Mutating a nanobody against a Rotaria sordida protein-disulfide reductase

The nanobody covered a patch of the Rotaria sordida protein-disulfide reductase where exposed loops, bearing both charged and nonpolar side chains, met an acidic helix.

Target sequence: MVMKWSDLLGESLIEVNARRDSNIYRYAPISELDNKVVAIYFAAHWCVPSQNLTPELSTCYTEVQSELQDRFEIVFVSLDEDEKSFNEYFQTMPWKAIPFSDRDRQKNLYEKFKLEGIPTLVVLSADGVLLNPDGCDDIDNKGSDAIRSWSK

Starting nanobody: QVQLVESGGGLVQAGGSLRLSCAASGFALSSSRSWWYRQAPGKEREWVAAINSSGDTTWYADSVKGRFTISRDNAKNTVYLQMNSLKPEDTAVYYCNVKEYYNIYYYSKYWGQGTQVTVSA

A model of the two together, with the target as the first chain:
Amino acid sequence: MVMKWSDLLGESLIEVNARRDSNIYRYAPISELDNKVVAIYFAAHWCVPSQNLTPELSTCYTEVQSELQDRFEIVFVSLDEDEKSFNEYFQTMPWKAIPFSDRDRQKNLYEKFKLEGIPTLVVLSADGVLLNPDGCDDIDNKGSDAIRSWSK
Amino acid sequence: QVQLVESGGGLVQAGGSLRLSCAASGFALSSSRSWWYRQAPGKEREWVAAINSSGDTTWYADSVKGRFTISRDNAKNTVYLQMNSLKPEDTAVYYCNVKEYYNIYYYSKYWGQGTQVTVSA
Repeated sequence: MVMKWSDLLGESLIEVNARRDSNIYRYAPISELDNKVVAIYFAAHWCVPSQNLTPELSTCYTEVQSELQDRFEIVFVSLDEDEKSFNEYFQTMPWKAIPFSDRDRQKNLYEKFKLEGIPTLVVLSADGVLLNPDGCDDIDNKGSDAIRSWSK
Repeated sequence: QVQLVESGGGLVQAGGSLRLSCAASGFALSSSRSWWYRQAPGKEREWVAAINSSGDTTWYADSVKGRFTISRDNAKNTVYLQMNSLKPEDTAVYYCNVKEYYNIYYYSKYWGQGTQVTVSA
């Protein structure tokens, strides 16, 4: 059975608004994940390994955007304990996120994927099939080619 | 000194079986999540299987589900990959990868040197 992204991630996501005339975030309907491989990125601002990985992941993501924007997306799921920390951290990220207010979804996702720590990058196919329970080492080993490999 | 040492590779005919071992020294696998990766000639390294720190949850890439089994023996501090119904497409160097978590924020990660598996038609 093909899993609906909305059942897993909710009806809308947020991303940092490139224009800063009004709102800091743009709301993105969940349908923007249609037909994409999705990497769910569990991380937190207070976590040093997360802070170390995020710039590397951002570089890899940006490098493949012209090639893969219609086939790949990252969704940040924050383990930060307050919205100020979430906002400070997420504003450094070029991808989408679960809204911070949805704390139940963050907890449910952590349990669903049996996470034992962060950062963790759960990689799912466009049909919701698990491609890698933690793609962080793929990024460490292959950089941008990890994303290309997942998105084939 | 921390080490991961893979063994058990070799040449086998299609349809055969091999059991790979990844023996750890210098830390306990019981506190760690373990992965097997493989890399075929001219291909990207790809994930094959994983086992969580308690050993009660395992994950497999679709290409190996039903044929490969990951397991761990804490007394021997060793992770295994039982490979059955081998195909020529399984030919690769197989690598063990381990993350030892101190808490949810900090971990050390280790890679083995790899062991060659060759499956002939």

All structures and outcomes here were computed from models of the interface, not measured. Residues are numbered sequentially along each chain. Each design was made from the reference, the best sequence up to that point, and its mutations were kept only if it came out ahead.

1. S53E/Y101T replaced Ser53 in CDR2, which hydrogen-bonded to target Glu116, and Tyr101 in CDR3, which lay against target Gly117. The design came out behind in the prediction and could not be placed reliably on the target. Trading a small hydrogen-bond donor for an acid beside Glu116 may have contributed.

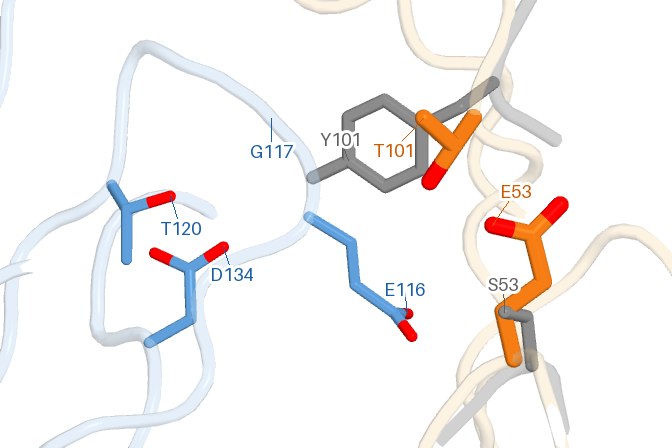
S53E/Y101T is shown with old side chains in gray, new ones in orange and target residues, including Glu116 and Gly117, in blue. In every panel, a dashed line is a polar contact in that particular model; the text goes by what most predictions agree on, which may be fewer bonds.

2. E100N removed the charge of Glu100, a CDR3 residue with no lasting target contact. It was predicted to be advantageous and became the reference. Asn100 was equally unengaged, but binder Tyr105 gained packing against target Ile118, suggesting an indirect effect on the loop.

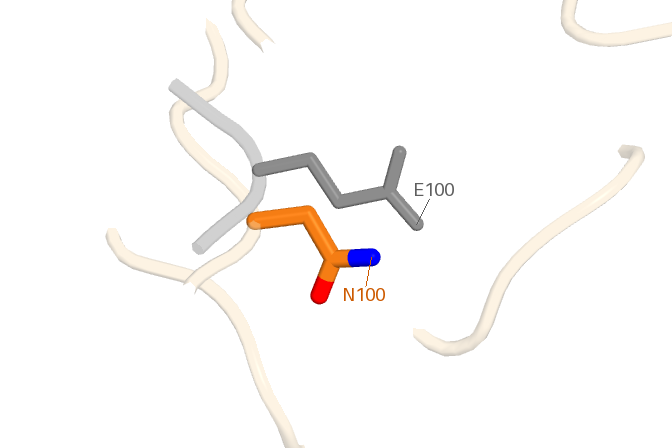
E100N is shown with no target residue close enough to draw.

3. S53Y/N97K altered the serine bonded to target Glu116, along with Asn97 in CDR3, which grazed target Asp137. The pair was predicted to be severely damaging, and no dependable binding geometry emerged. Tyrosine may have been too bulky for the serine's place, although the lysine could also have been responsible.

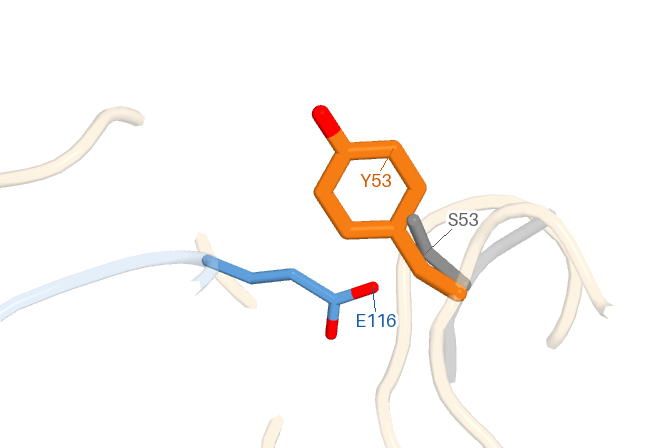
S53Y is shown beside target Glu116.

4. T57D/Y105N changed Thr57 in CDR2, which rested on target Lys114, and Tyr105 in CDR3, which contacted target Cys47 and Ile118. This design fell far behind the reference, and its placement was uncertain. Loss of the tyrosine's broad packing surface was a plausible cause, inseparable here from the added acid.

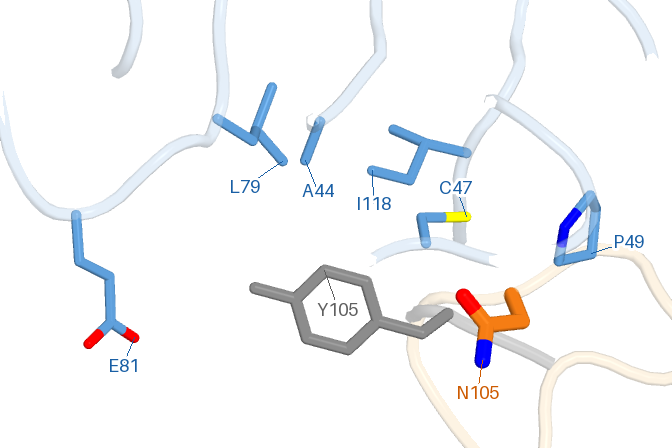
Y105N is laid onto the earlier design's pose, near target Cys47, Leu79 and Ile118.

5. S53D/N97S exchanged the serine that bonded to target Glu116 and the asparagine bordering target Asp137. The prediction put it far behind, with no reliable docking. Aspartate probably could not replace the serine hydroxyl as a donor and may have repelled Glu116.

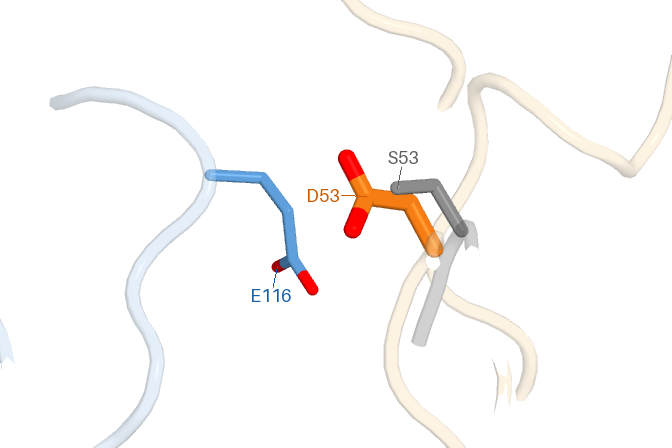
S53D is shown with target Glu116.

6. N52T/Y106S replaced Asn52 in CDR2, which brushed target Glu116, and Tyr106 in CDR3, which skimmed target Val48 and Pro49. It came out far ahead and became the reference. Thr52 lightly touched target Lys114 and Glu116, Ser106 held no persistent contact, and binder Lys99 lost its salt bridge to target Asp137. These contacts did not explain the gain.

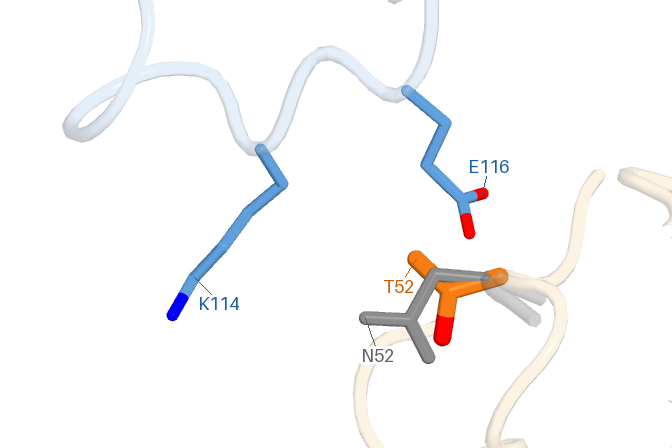
N52T is shown near target Lys114 and Glu116.

7. I104F/Y107L changed CDR3 at Ile104, whose backbone hydrogen-bonded to that of target Ile118, and Tyr107, which leaned on target Pro49. The combination was predicted to be strongly damaging. Phe104 kept the bond and added packing against target Tyr110 and Gly117, but Leu107 disengaged. Binder Tyr105 also left target Ile118, and framework Glu44 left target Lys142. The losses apparently outweighed the new aromatic contacts.

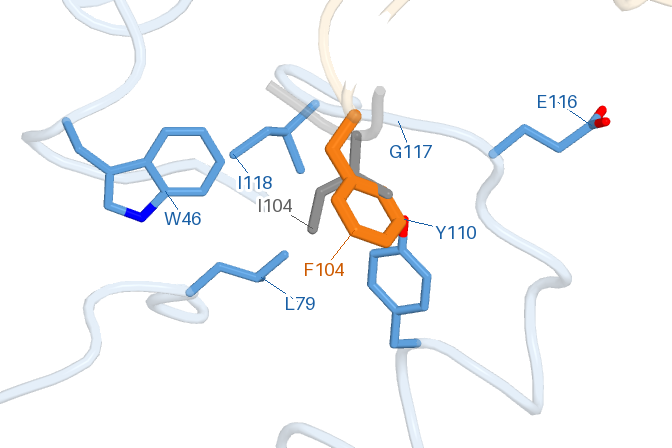
I104F is shown among target Tyr110, Gly117 and Ile118.

8. S31T/T52I altered Ser31 in CDR1, which had no stable partner, and Thr52, which grazed target Lys114 and Glu116. The mutations were predicted to be tolerated, without benefit, and were not kept. Both new residues behaved like the old. Elsewhere, binder Trp59 and Ile104 gained packing while Tyr105 and Tyr107 lost some, perhaps an even trade.

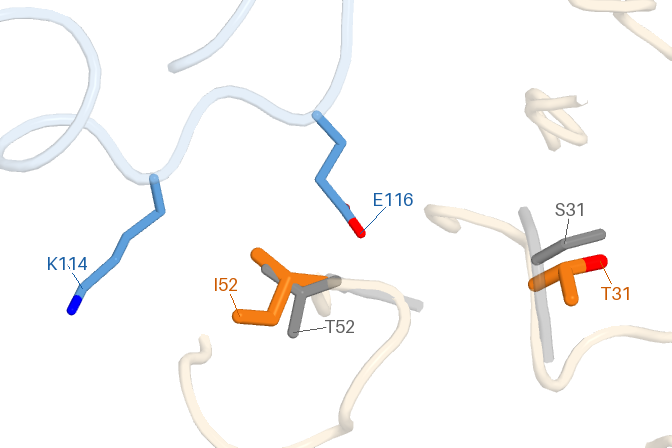
S31T/T52I is shown with target Lys114 and Glu116.

9. W35E/Y105R put charges in place of Trp35 in CDR1, which lay against target Asp134, and Tyr105, which met target Ile118. The design came out behind. Glu35 sat near target Asp134 and Asp137, while Arg105 contacted target Trp46 and binder Ile104 lost its backbone bond. Charge repulsion and a looser hold on Ile118 were likely causes.

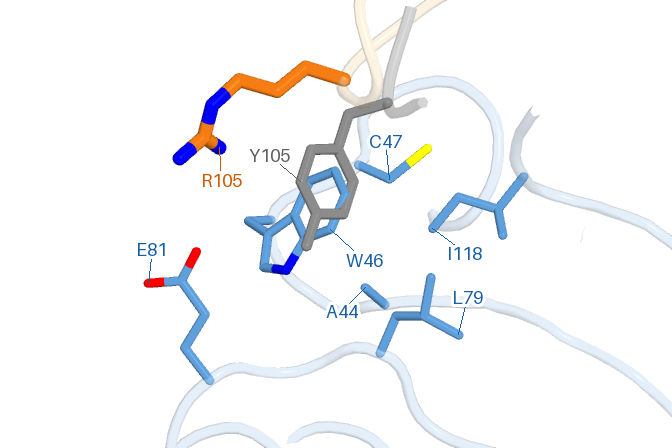
Y105R is shown near target Trp46, Cys47 and Ile118.

10. W59F/Y101H/I104N replaced Trp59 in CDR2, which covered target Lys114, Leu130 and Pro133; Tyr101, which lay on target Glu116 and Gly117; and Ile104, the backbone partner of target Ile118. The prediction placed it far behind. Phe59 preserved the tryptophan's contacts, but His101 kept only Gly117, and Asn104 lost the backbone bond, merely brushing target Pro49. The CDR3 mutations therefore seemed the likelier cause.

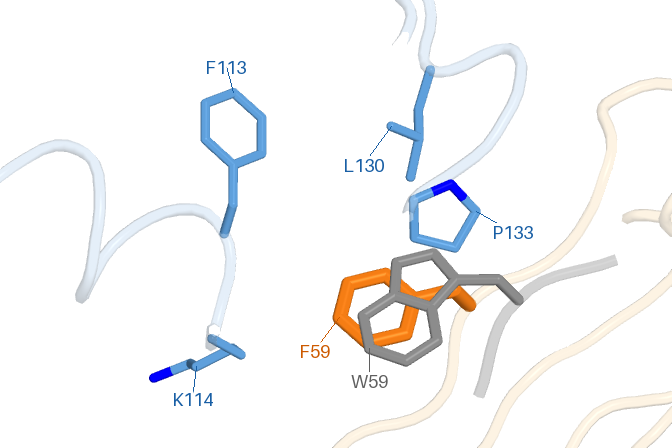
W59F is shown against target Lys114, Leu130 and Pro133.

11. Y105I changed only the tyrosine resting on target Ile118. It was predicted to be severely damaging. Ile105 found no lasting contact, suggesting that hydrophobicity alone was insufficient and that the site suited tyrosine's reach and shape.

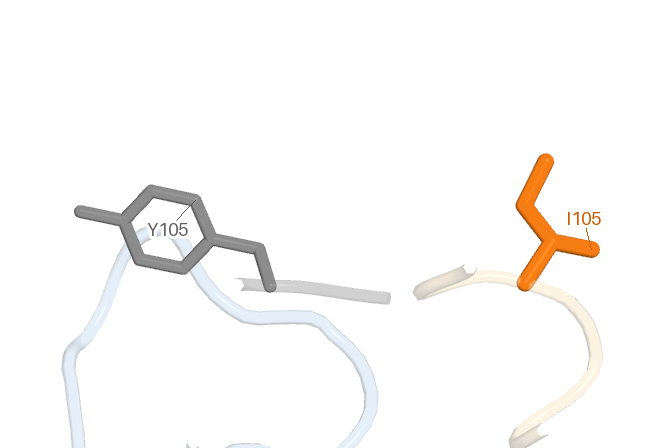
Y105I is shown with the old binder laid onto the new pose and no target residue close enough to draw.

12. S31N/Y102P/S108D changed Ser31 in CDR1 and Tyr102 and Ser108 in CDR3, none of which consistently touched the target. The design came out ahead and became the reference. The new residues also lacked steady contacts, but binder Lys99 regained its salt bridge to target Asp137. Proline may have restrained the loop, although no mutation was tested separately.

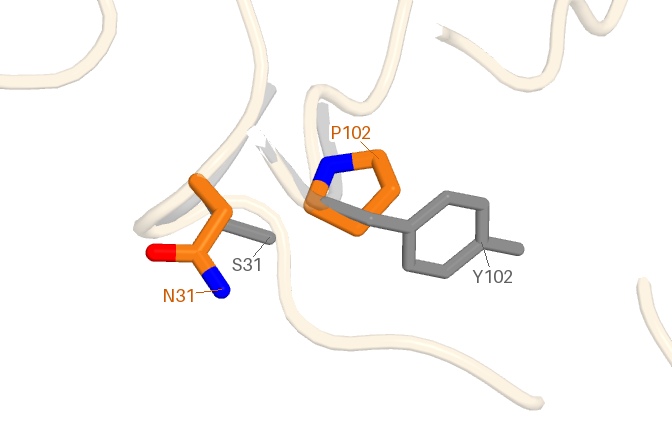
S31N/Y102P is shown with no target residue within drawing range.

13. S53G/N97S/Y105W replaced Ser53, bonded to target Glu116; Asn97, at the edge of target Asp137; and Tyr105, which now contacted target Ala44, Cys47 and Ile118 and hydrogen-bonded to the Leu79 backbone. It finished far behind in the prediction. Gly53 and Ser97 made no stable contacts, and Trp105 packed only against target Trp46 and Cys47. Losing the hydrogen-bonding hydroxyls at positions 53 and 105 probably contributed.

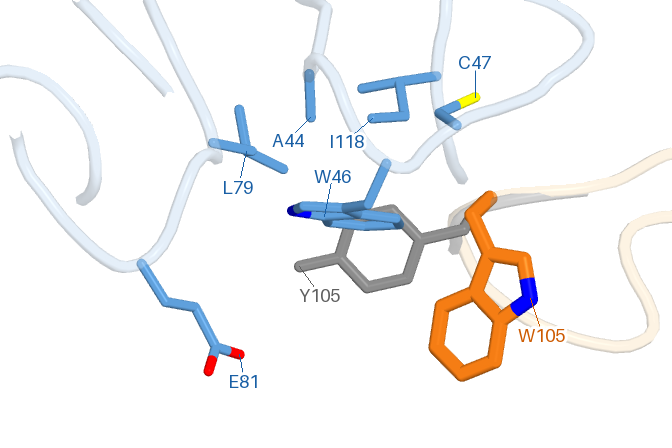
Y105W is shown among target Trp46, Cys47, Leu79 and Ile118.

14. R33H/K99R/Y107W altered Arg33 in CDR1, which formed a salt bridge with target Glu116 and bonded to the Lys114 backbone; Lys99 in CDR3, paired with target Asp134 and Asp137; and Tyr107, against target Pro49 and Pro119. Together they were predicted to be strongly damaging, leaving the complex poorly defined. Histidine, shorter than arginine and mostly neutral, may have failed to hold Glu116, but the other mutations could share the blame.

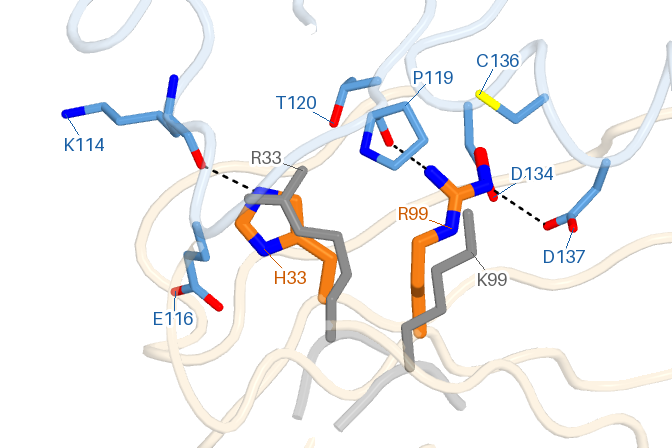
R33H/K99R is shown with target Lys114, Glu116, Asp134 and Asp137.

15. S106G/Y107S shortened Ser106, which grazed target Pro49, and Tyr107, which covered target Pro49 and Pro119. The design came out far behind. Gly106 only brushed target Cys47 and Ile118, Ser107 scarcely reached Pro49, and binder Tyr105 lost its bond to target Leu79. Aromatic rings pack well against proline, so removing this one, perhaps with added flexibility from glycine, may have unsettled CDR3.

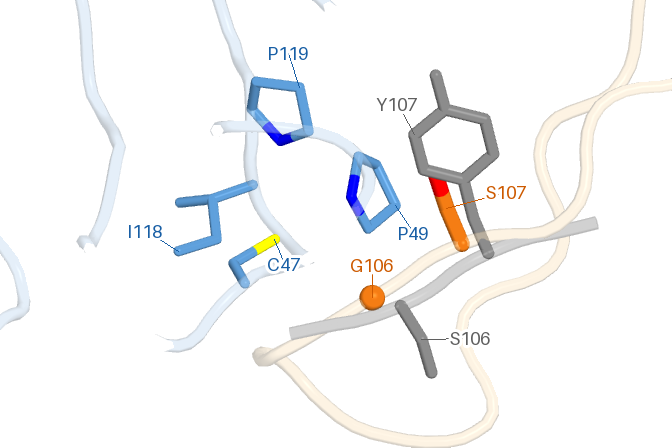
S106G/Y107S is shown near target Cys47, Pro49, Ile118 and Pro119.

Design 12 was the best overall. It carried S31N/N52T/E100N/Y102P/Y106S/S108D and came out far ahead of the starting nanobody, with a confidently predicted interface.

Final nanobody: QVQLVESGGGLVQAGGSLRLSCAASGFALSNSRSWWYRQAPGKEREWVAAITSSGDTTWYADSVKGRFTISRDNAKNTVYLQMNSLKPEDTAVYYCNVKNYPNIYSYDKYWGQGTQVTVSA

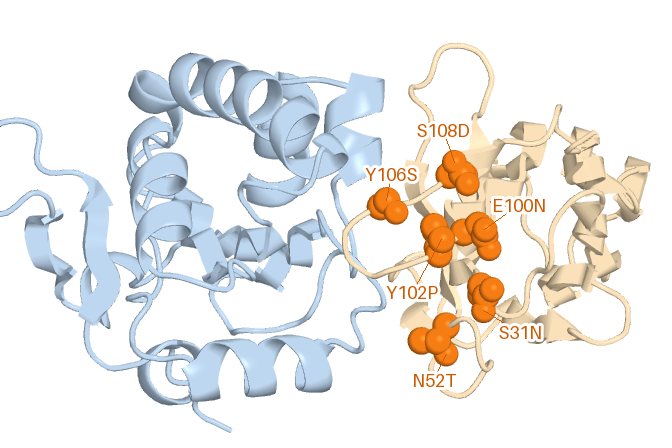
The final complex is shown with the target in pale blue, the binder in pale orange and the mutated side chains as orange spheres.

The predictions favored a binder that met the target's acids with positive charges and hydrogen-bond donors: Arg33 and the small Ser53 at target Glu116, Lys99 at target Asp134 and Asp137, and Lys109 at target Asp137 and Asp140. In CDR3, they favored Ile104 paired with the backbone of target Ile118, Tyr101 over target Gly117, Tyr107 against the target's prolines and, most clearly, Tyr105 reaching target Ile118 and Leu79. Binder Trp47, Trp59 and Trp111 supplied further aromatic packing, although Trp47, Trp111 and Lys109 were never varied.

Designs that replaced Ser53, Tyr105 or Tyr107, or introduced an acid beside the target's own, all fell behind, though usually with other mutations present. The predicted gains came from keeping the main contacts and changing loop residues that touched the target little or not at all.